# Mutating a minibinder against a predicted bacterial kinase

The target is a predicted kinase from Betaproteobacteria: MHERHINPDHYLQTSTGRVFTKERQLAAWDRVYEDLEAALRRRSSTPMQLYLVMGVQGSGKTTWIRRNIAALPGAVFLDAALPAARHRARALDIARRCGVEATTVWINTPLEIALARNASRPADERVPEEAMRSVFSLLEAPTVSEGFVRVVEILDNGVSKGL

The starting design is a 74-residue minibinder: QFTFDFLFRLPGIEGLIRITLARKAGLTRREAFERALEEALAQFRLEIGADIDYTYEADDDGRVVVDVTPRPAQ

The two are predicted to dock like this:
């Protein structure tokens, strides 16, 4: 069930693990947009919000969502890399058409930290390092001019130093 | 637009949260700051898993240093 936590990887799961192919990823994104619009049109006593949680794979996006979802009962979260403005545009258009304000949360994790975290994942959840470097090279800082009412940039400073 | 940089400081840990709010008709800088501070504090409480006591100093450039003391969990 991904009613409030929408992630294209959720549609790539098989009985033996997650399978990534180009065709499956395109189909997953078609389903993401369908589910996003349905979630944002759901009637609720709590005002609806879109949180677009972006960053390179391994940056901590899913962890951030899991920590925050209970504190944000009217929020629907899109959990995906979304490096450039063009990747974010369709979700923003959906939110606008639904009359829902959009916030982006940029988990701005240094690439080397994200790579180390990814390498520690189960094999069927790992993203090839070359793909992560490609996504990182495409990053464009999100801006309110794209249509967000708020941009929250979290500089994951690894301040969880062992001090 | 209004942009505020919140540097959270506590022993052995520092965290930076930048919040940019779209400018709207009627939104003053003071109101924008109050909203941004509230959100940054909420994010930091969730990051450390604790409520906090804090003080802050802000400059004219939107840089805000927040000195934090975590409260023990109940």
């Amino acid at each position: 069930m991904h009613e409030r936590h929408i992630n294209p990887d959720h549609y790539l799961q098989t009985s033996t693990g997650r399978v990534f192919t180009k065709e499956r990823q395109l189909a997953a994104w078609d389903r993401v947009y369908e589910d996003l619009e349905a979630a944002l049109r759901r009637r609720s006593s709590t005002p609806m919000q879109l949180y677009l949680v972006m960053g390179v794979q391994g940056s901590g996006k899913t962890t951030w969502i899991r920590r925050n979802i209970a504190a944000l009962p009217g929020a629907v979260f899109l959990d995906a890399a979304l490096p450039a403005a063009r990747h974010r545009a369709r979700a923003l258009d959906i939110a606008r058409r639904c009359g829902v304000e959009a916030t982006t949360v940029w988990i701005n994790t240094p690439l080397e930290i994200a790579l180390a975290r990814n390498a520690s994942r189960p094999a069927d959840e790992r993203v090839p390092e070359e793909a992560m470097r490609s996504v990182f090279s495409l990053l464009e800082a999100p801006t309110v001019s794209e249509g967000f009412v708020r941009v929250v940039e979290i500089l994951d400073n690894g301040v969880s130093k062992g001090l | 637009q209004f942009t505020f940089d919140f540097l959270f400081r506590l022993p052995g840990i520092e965290g930076l949260i930048r919040i940019t709010l779209a400018r709207k008709a009627g939104l003053t800088r003071r109101e924008a700051f109050e909203r941004a501070l509230e959100e940054a504090l909420a994010q930091f409480r969730l990051e450390i898993g604790a409520d906090i006591d804090y003080t802050y100093e802000a400059d004219d450039d939107g840089r805000v240093v927040v000195d934090v003391t975590p409260r023990p969990a109940q």

All structures and binding outcomes here are computed predictions, and none comes from an assay.

Round 1. Against the starting design, our first template, E39P/E47L likely loses on binding by a wide margin. Both glutamates sit on the binder's helix and form salt bridges, Glu39 with target Arg150 and Glu47 with target Arg67. The variant has no reliably modelled position on the target. Proline may disrupt the helix, though that effect cannot be separated from the loss of the two charges.

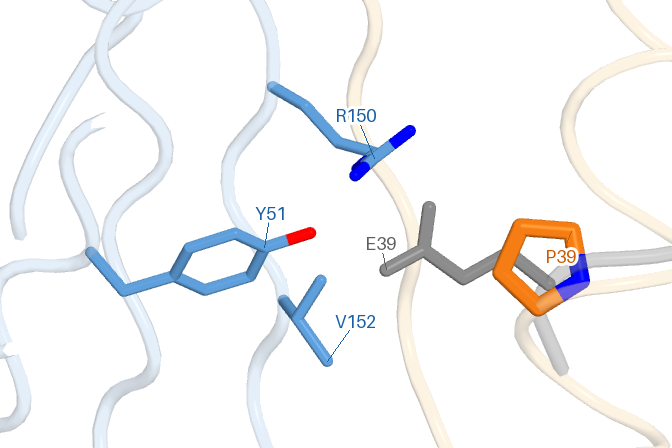
E39P near target Arg150 and Val152, with the old side chain in gray, the new one in orange and target residues in blue. In every panel, a dashed line is a polar contact in that particular model; the description keeps to bonds found in a majority of the models.

Round 2. The predicted binding verdict on G15M/I17W is much worse, so the template stays. On the binder's second strand, Gly15 has no stable contact and Ile17 only grazes target Val152 and Glu153. No convincing complex emerges after the change. Both mutations add bulk, and there may be too little room for one of them.

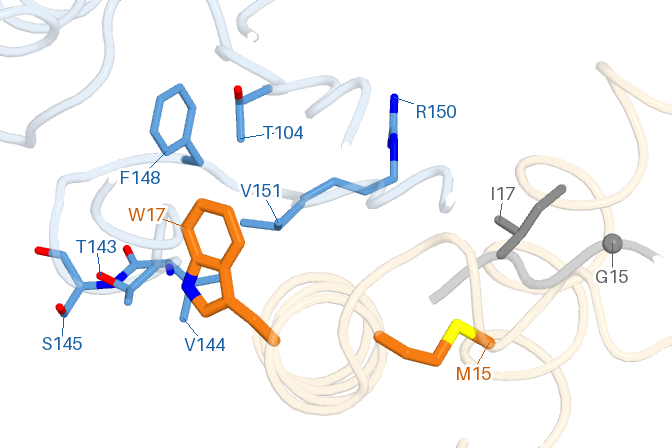
G15M/I17W laid onto the template's pose, with target residues including Val144, Phe148 and Arg150.

Round 3. The T20V/L21R mutations are predicted to compromise affinity severely and are dropped. In the template, Thr20 makes a backbone hydrogen bond with target Val151, and Leu21 rests against target Arg150. The variant cannot be placed with confidence. An arginine at 21 could be repelled by Arg150, while valine removes the hydroxyl at 20.

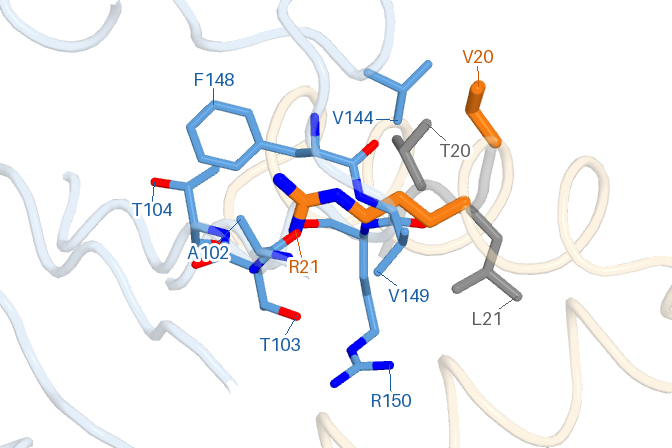
T20V/L21R overlaid on the template's pose, near target Val144, Val149 and Arg150.

Round 4. The G15M/L46I variant looks like a far better binder in the prediction and becomes the template. Binder Met15 now brushes target Ile154 and Leu155. On the helix, Leu46 lay against target Asn68, whereas Ile46 meets Arg67 as well. Binder Gln43 trades its hydrogen bond to Asn68 for packing against Ile154. Broader nonpolar contact plausibly explains the gain, though neither mutation can claim it alone. Since Met15 is acceptable here, Trp17 becomes the likelier problem in round 2.

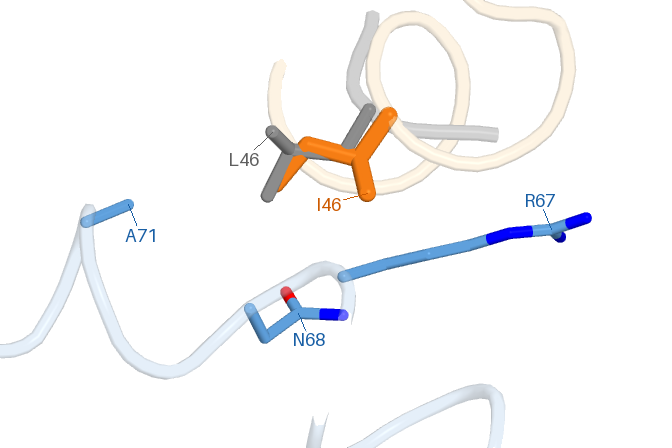
L46I beside target Arg67, Asn68 and Ala71.

Round 5. With E39R/I46D, interaction with the target is expected to be strongly disfavoured, and the template is kept. Binder Asp46 replaces isoleucine's nonpolar surface with a charge, staying against target Arg67, forming a salt bridge with it and hydrogen bonding to target Asn68. Binder Arg39 still touches target Arg150, but the former salt bridge is now a meeting of positive charges. That repulsion, or the cost of stripping water from aspartate, may outweigh the new bonds.

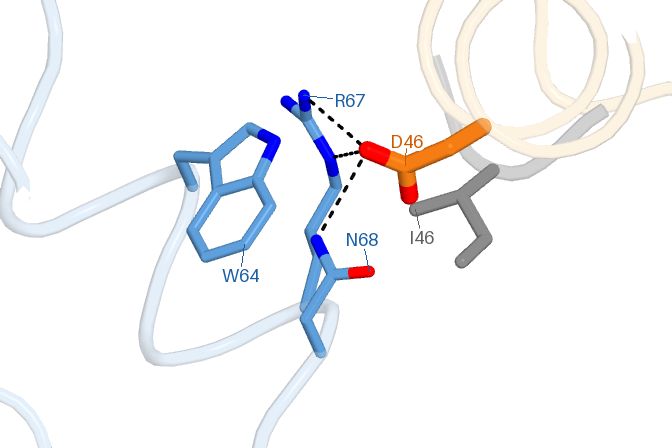
I46D with target Trp64, Arg67 and Asn68.

Round 6. In the Q1G/E39I variant, the computed bond with the target is stronger, and both mutations join the template. Binder Gln1 leaned on target Val144, which Gly1 hardly reaches. Ile39 gives up the salt bridge and only skims target Arg150 and Val152, while binder Ile19 gains packing against Val152. The contacts do not fully explain the gain, but they suggest that the bridge at 39 is dispensable.

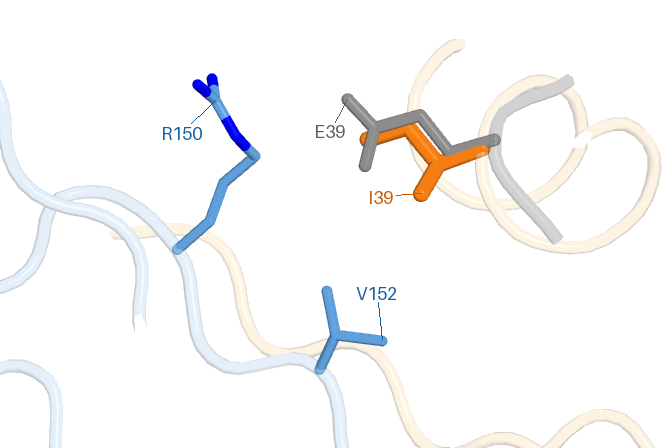
E39I next to target Arg150 and Val152.

Round 7. Against the template, I13E/A22K likely ties on binding and is not carried forward. Binder Ile13 lightly touched target Val159 and Gly162, and Glu13 settles against Val159. In the binder's loop, Lys22 keeps alanine's packing with target Val144 and Val149 and its backbone hydrogen bond to Val149. Those contacts seem to depend little on side-chain length.

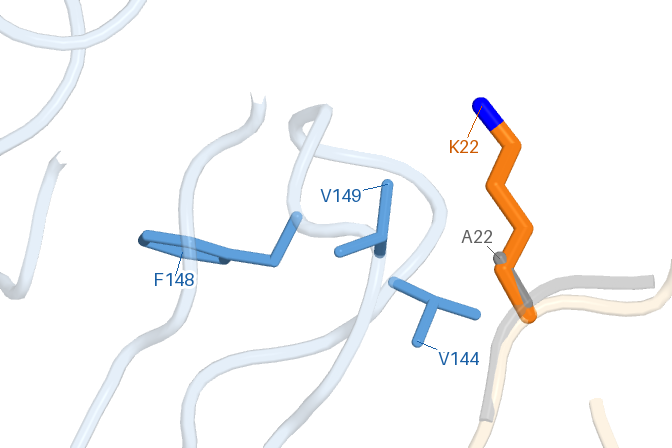
A22K with target Val144, Phe148 and Val149.

Round 8. For I17L/K24L, the verdict is that predicted binding holds steady, and the template is unchanged. Binder position 17 moves from glancing contact with target Val152 and Glu153 to packing against Ile154, a contact that binder Gln43 loses. Two salt bridges also go, from binder Lys24 to target Glu101 and from binder Arg18 to target Glu153. Either they contribute little or the leucine's packing makes up for them.

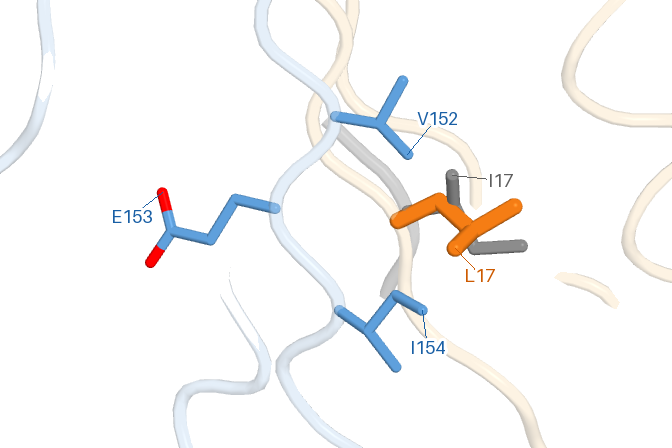
I17L alongside target Val152, Glu153 and Ile154.

Round 9. The I17L/I19M mutations sharply compromise predicted affinity and are discarded. Binder Ile19 sits against target Val152 in the template, with Ile17 just in reach, but the variant yields no trustworthy pose. Leu17 was tolerated in round 8, so suspicion falls on Met19. Isoleucine branches close to the backbone and suits a strand, while the longer, more flexible methionine may fit poorly.

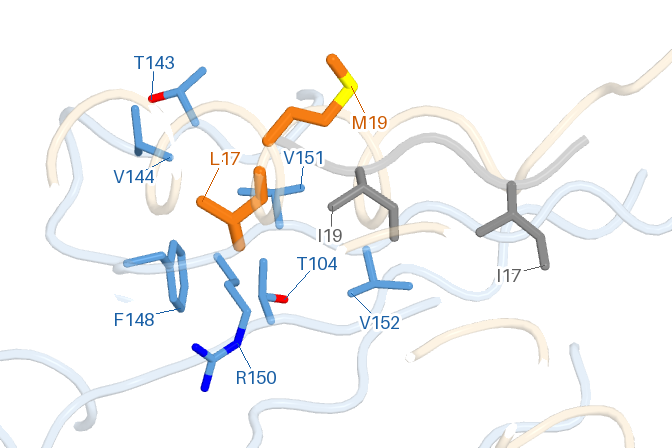
I17L/I19M placed on the template's pose, with target residues including Arg150, Val151 and Val152.

Round 10. As modelled, L21E/Q43H looks like a far worse binder than the template, which stays. Binder Leu21 lies along target Arg150, while Gln43 hydrogen bonds to target Trp64 and nestles against it and Ile154. The variant's placement is uncertain, so a Glu21 salt bridge with Arg150 cannot be assumed. Losing leucine's nonpolar surface, glutamine's fit or both could be responsible.

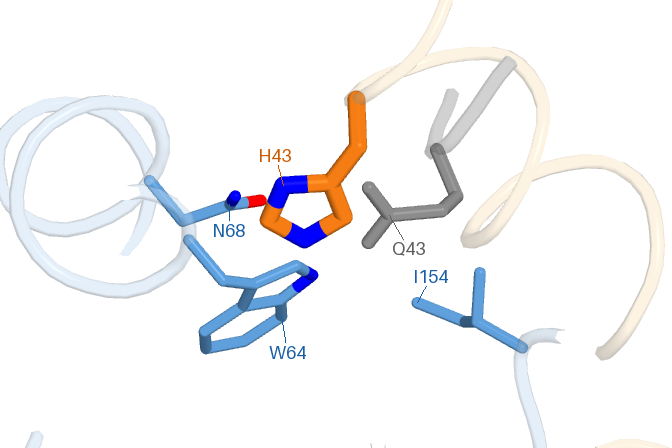
Q43H laid onto the template's pose, among target Trp64, Asn68 and Ile154.

Round 11. With R18A/A22L, interaction is predicted to be heavily disfavoured, and neither mutation is kept. Binder Arg18 holds target Glu153 through a backbone hydrogen bond and a salt bridge, and Ala22 meets target Val144 and Val149. No dependable complex is found for the variant. Position 22 has already accepted lysine, which points toward Ala18. Yet round 8 lost the same salt bridge without a net cost, so arginine may supply more than that one interaction.

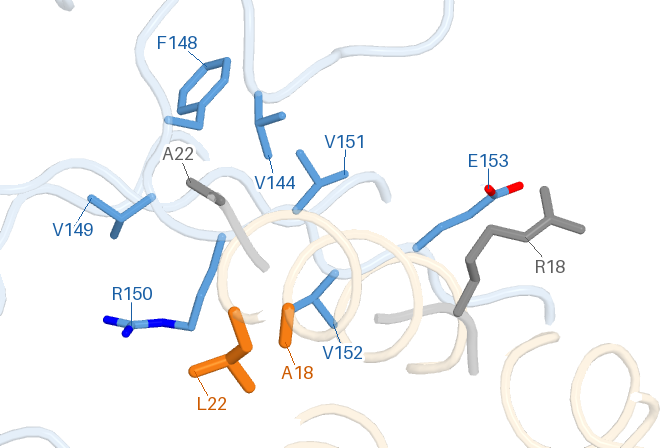
R18A/A22L overlaid on the template's pose, with target Val144, Val149 and Glu153.

Round 12. In the E14W/L16A variant, the modelled bond is about as strong as in the template, which is retained. Binder Glu14 grazed target Asn157 and Val159, whereas Trp14 rests on Asp156 and hydrogen bonds to the Val159 backbone. Ala16 preserves leucine's backbone bond and packing with target Leu155, suggesting that a large side chain is optional there. Binder Gln43 regains its bond to target Asn68 but leaves Ile154.

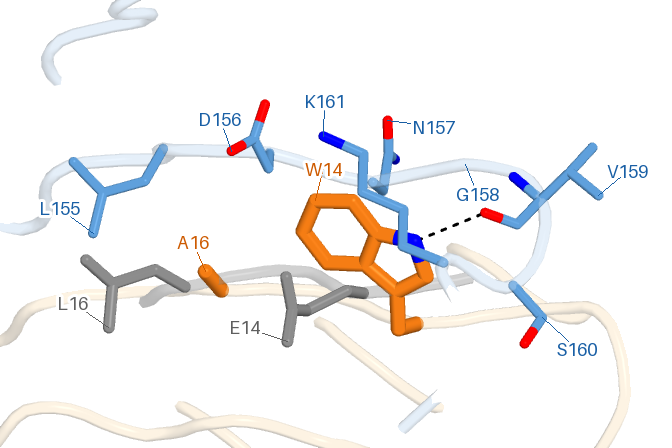
E14W/L16A beside target Leu155, Asp156, Asn157 and Val159.

Round 13. Against the template, Q43S/E47Q likely loses on binding and is set aside. Binder Ser43 lacks glutamine's hydrogen bond and packing with target Trp64, and only brushes Val152 and Ile154. Gln47 loses the salt bridge to target Arg67, although it meets Ile154 and the backbones of binder residues 46 and 47 now bond to Arg67. These additions apparently fall short of replacing the lost reach and charge.

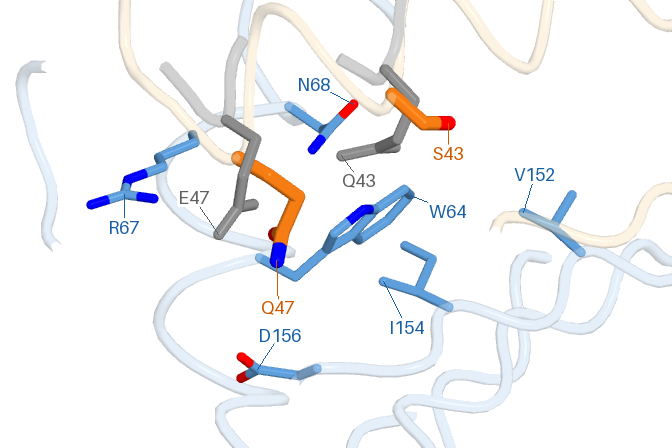
Q43S/E47Q with target Trp64, Arg67, Val152 and Ile154.

Round 14. The computed binding verdict on I17K/T20Q is much worse, leaving the template in place. By now binder Thr20 rests against target Val144 as well as bonding to the Val151 backbone, while Ile17 has only faint contact. The variant has no clear binding pose. A charge at hydrophobic position 17 or a longer side chain at 20 might disturb how the strand sits.

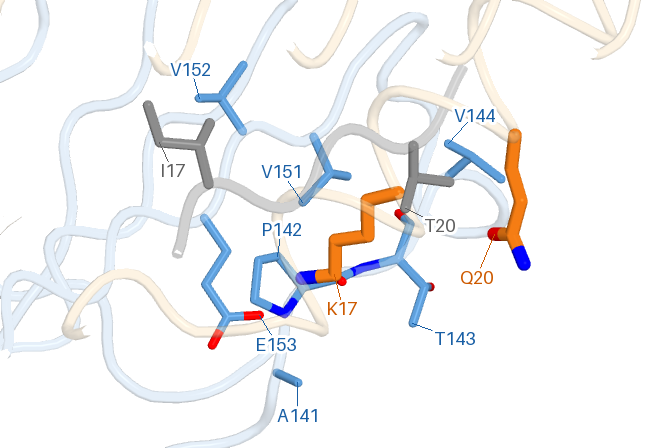
I17K/T20Q placed on the template's pose, near target Val144, Val151, Val152 and Glu153.

Round 15. The L21V/Q43E mutations are expected to compromise affinity greatly and are not adopted. Binder Val21 loses leucine's packing against target Arg150 and merely skims it, Val144 and Val149. Glu43 keeps glutamine's contacts with target Trp64 and Ile154. Elsewhere, binder Ile46 leaves target Asn68, and binder Arg18 gains packing with target Glu153. Valine may be too short, or a charge at 43 may be costly between nonpolar neighbours.

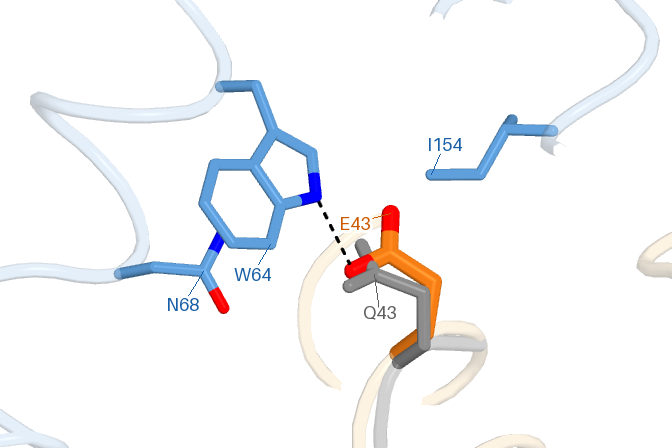
Q43E among target Trp64, Asn68 and Ile154.

Round 16. The R9D/R18V variant looks like a much poorer binder in the prediction, so the template stands. Arg9, on the binder's first strand, has no lasting target contact, while Arg18 pairs with target Glu153. The variant cannot be positioned reliably. A second setback on replacing Arg18 suggests that it matters, though reversing the charge at 9 could also affect the binder's own fold.

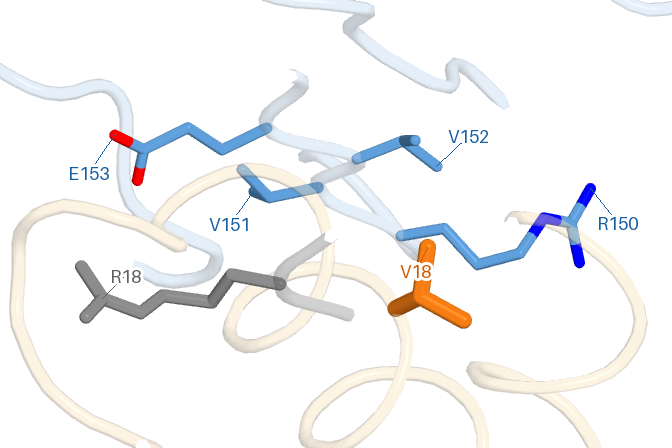
R18V laid onto the template's pose, beside target Arg150, Val151, Val152 and Glu153.

Round 17. With T20W/Q43N, interaction is computed to be strongly disfavoured, and both mutations are dropped. The template has Thr20 against target Val144 and Gln43 bonded to target Trp64, but the variant gives no credible complex to compare. Tryptophan may crowd the paired strands, and asparagine, one carbon shorter than glutamine, may not reach Trp64.

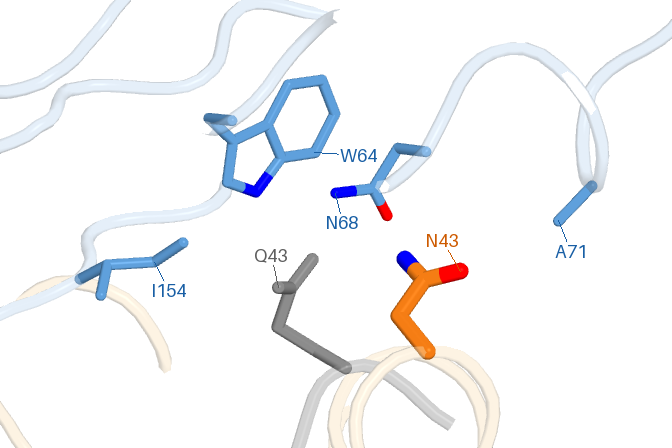
Q43N overlaid on the template's pose, with target Trp64, Asn68 and Ile154.

Round 18. In the A22P/T28S variant, the predicted bond is about as strong as in the template, which remains. Binder Pro22 keeps the packing with target Val144 and Val149 but loses the backbone bond to Val149, consistent with proline having no amide hydrogen. Loop position 28 has no stable target contact before or after. Binder Lys24 loses its bridge to target Glu101, while binder Arg18 gains packing with target Glu153. This loop appears forgiving.

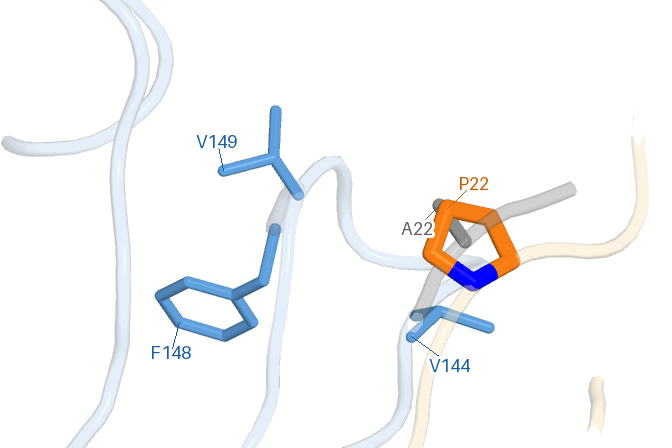
A22P next to target Val144, Phe148 and Val149.

The best design overall is Q1G/G15M/E39I/L46I, built in rounds 4 and 6. It has a confidently modelled interface and is predicted to bind far better than the starting design.

Its sequence is: GFTFDFLFRLPGIEMLIRITLARKAGLTRREAFERALEIALAQFRIEIGADIDYTYEADDDGRVVVDVTPRPAQ

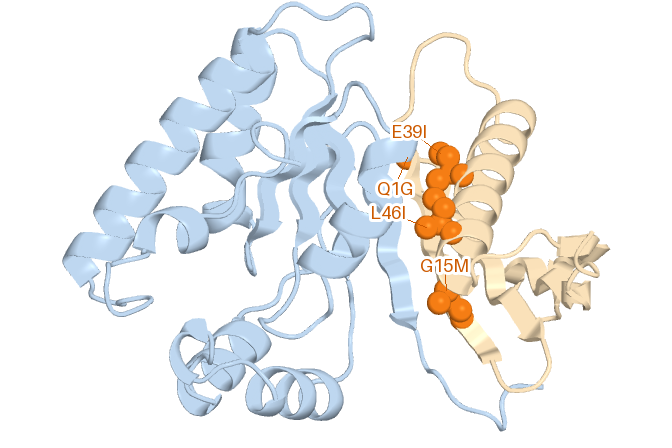
The final complex, with the target in pale blue, the binder in pale orange and side chains that differ from the start as orange spheres.

For this target, the predictions favor a binder strand that pairs with the target's own, with backbone hydrogen bonds from binder positions 16, 18 and 20 to target Leu155, Glu153 and Val151. Along that strand they favor arginine at 18 facing Glu153, isoleucine at 19 on Val152, a compact threonine at 20 by Val144, and leucine at 21 along Arg150.

The binder's helix supplies the other half of the interface. Here the predictions favor a neutral glutamine at 43, long enough to hydrogen bond with target Trp64, and a nonpolar isoleucine at 46 against target Arg67 and Asn68. The best design also keeps Glu47 paired with Arg67, while position 39 needs no salt bridge.

Binder positions 13, 14, 16, 22, 24 and 28 look more permissive. The changes to avoid are proline or a positive charge at 39, large or charged residues at 17, bulk at 20, shorter or charged residues at 21 and 43, and replacement of Arg18. Because every round changes two residues, these single-position preferences remain inferences.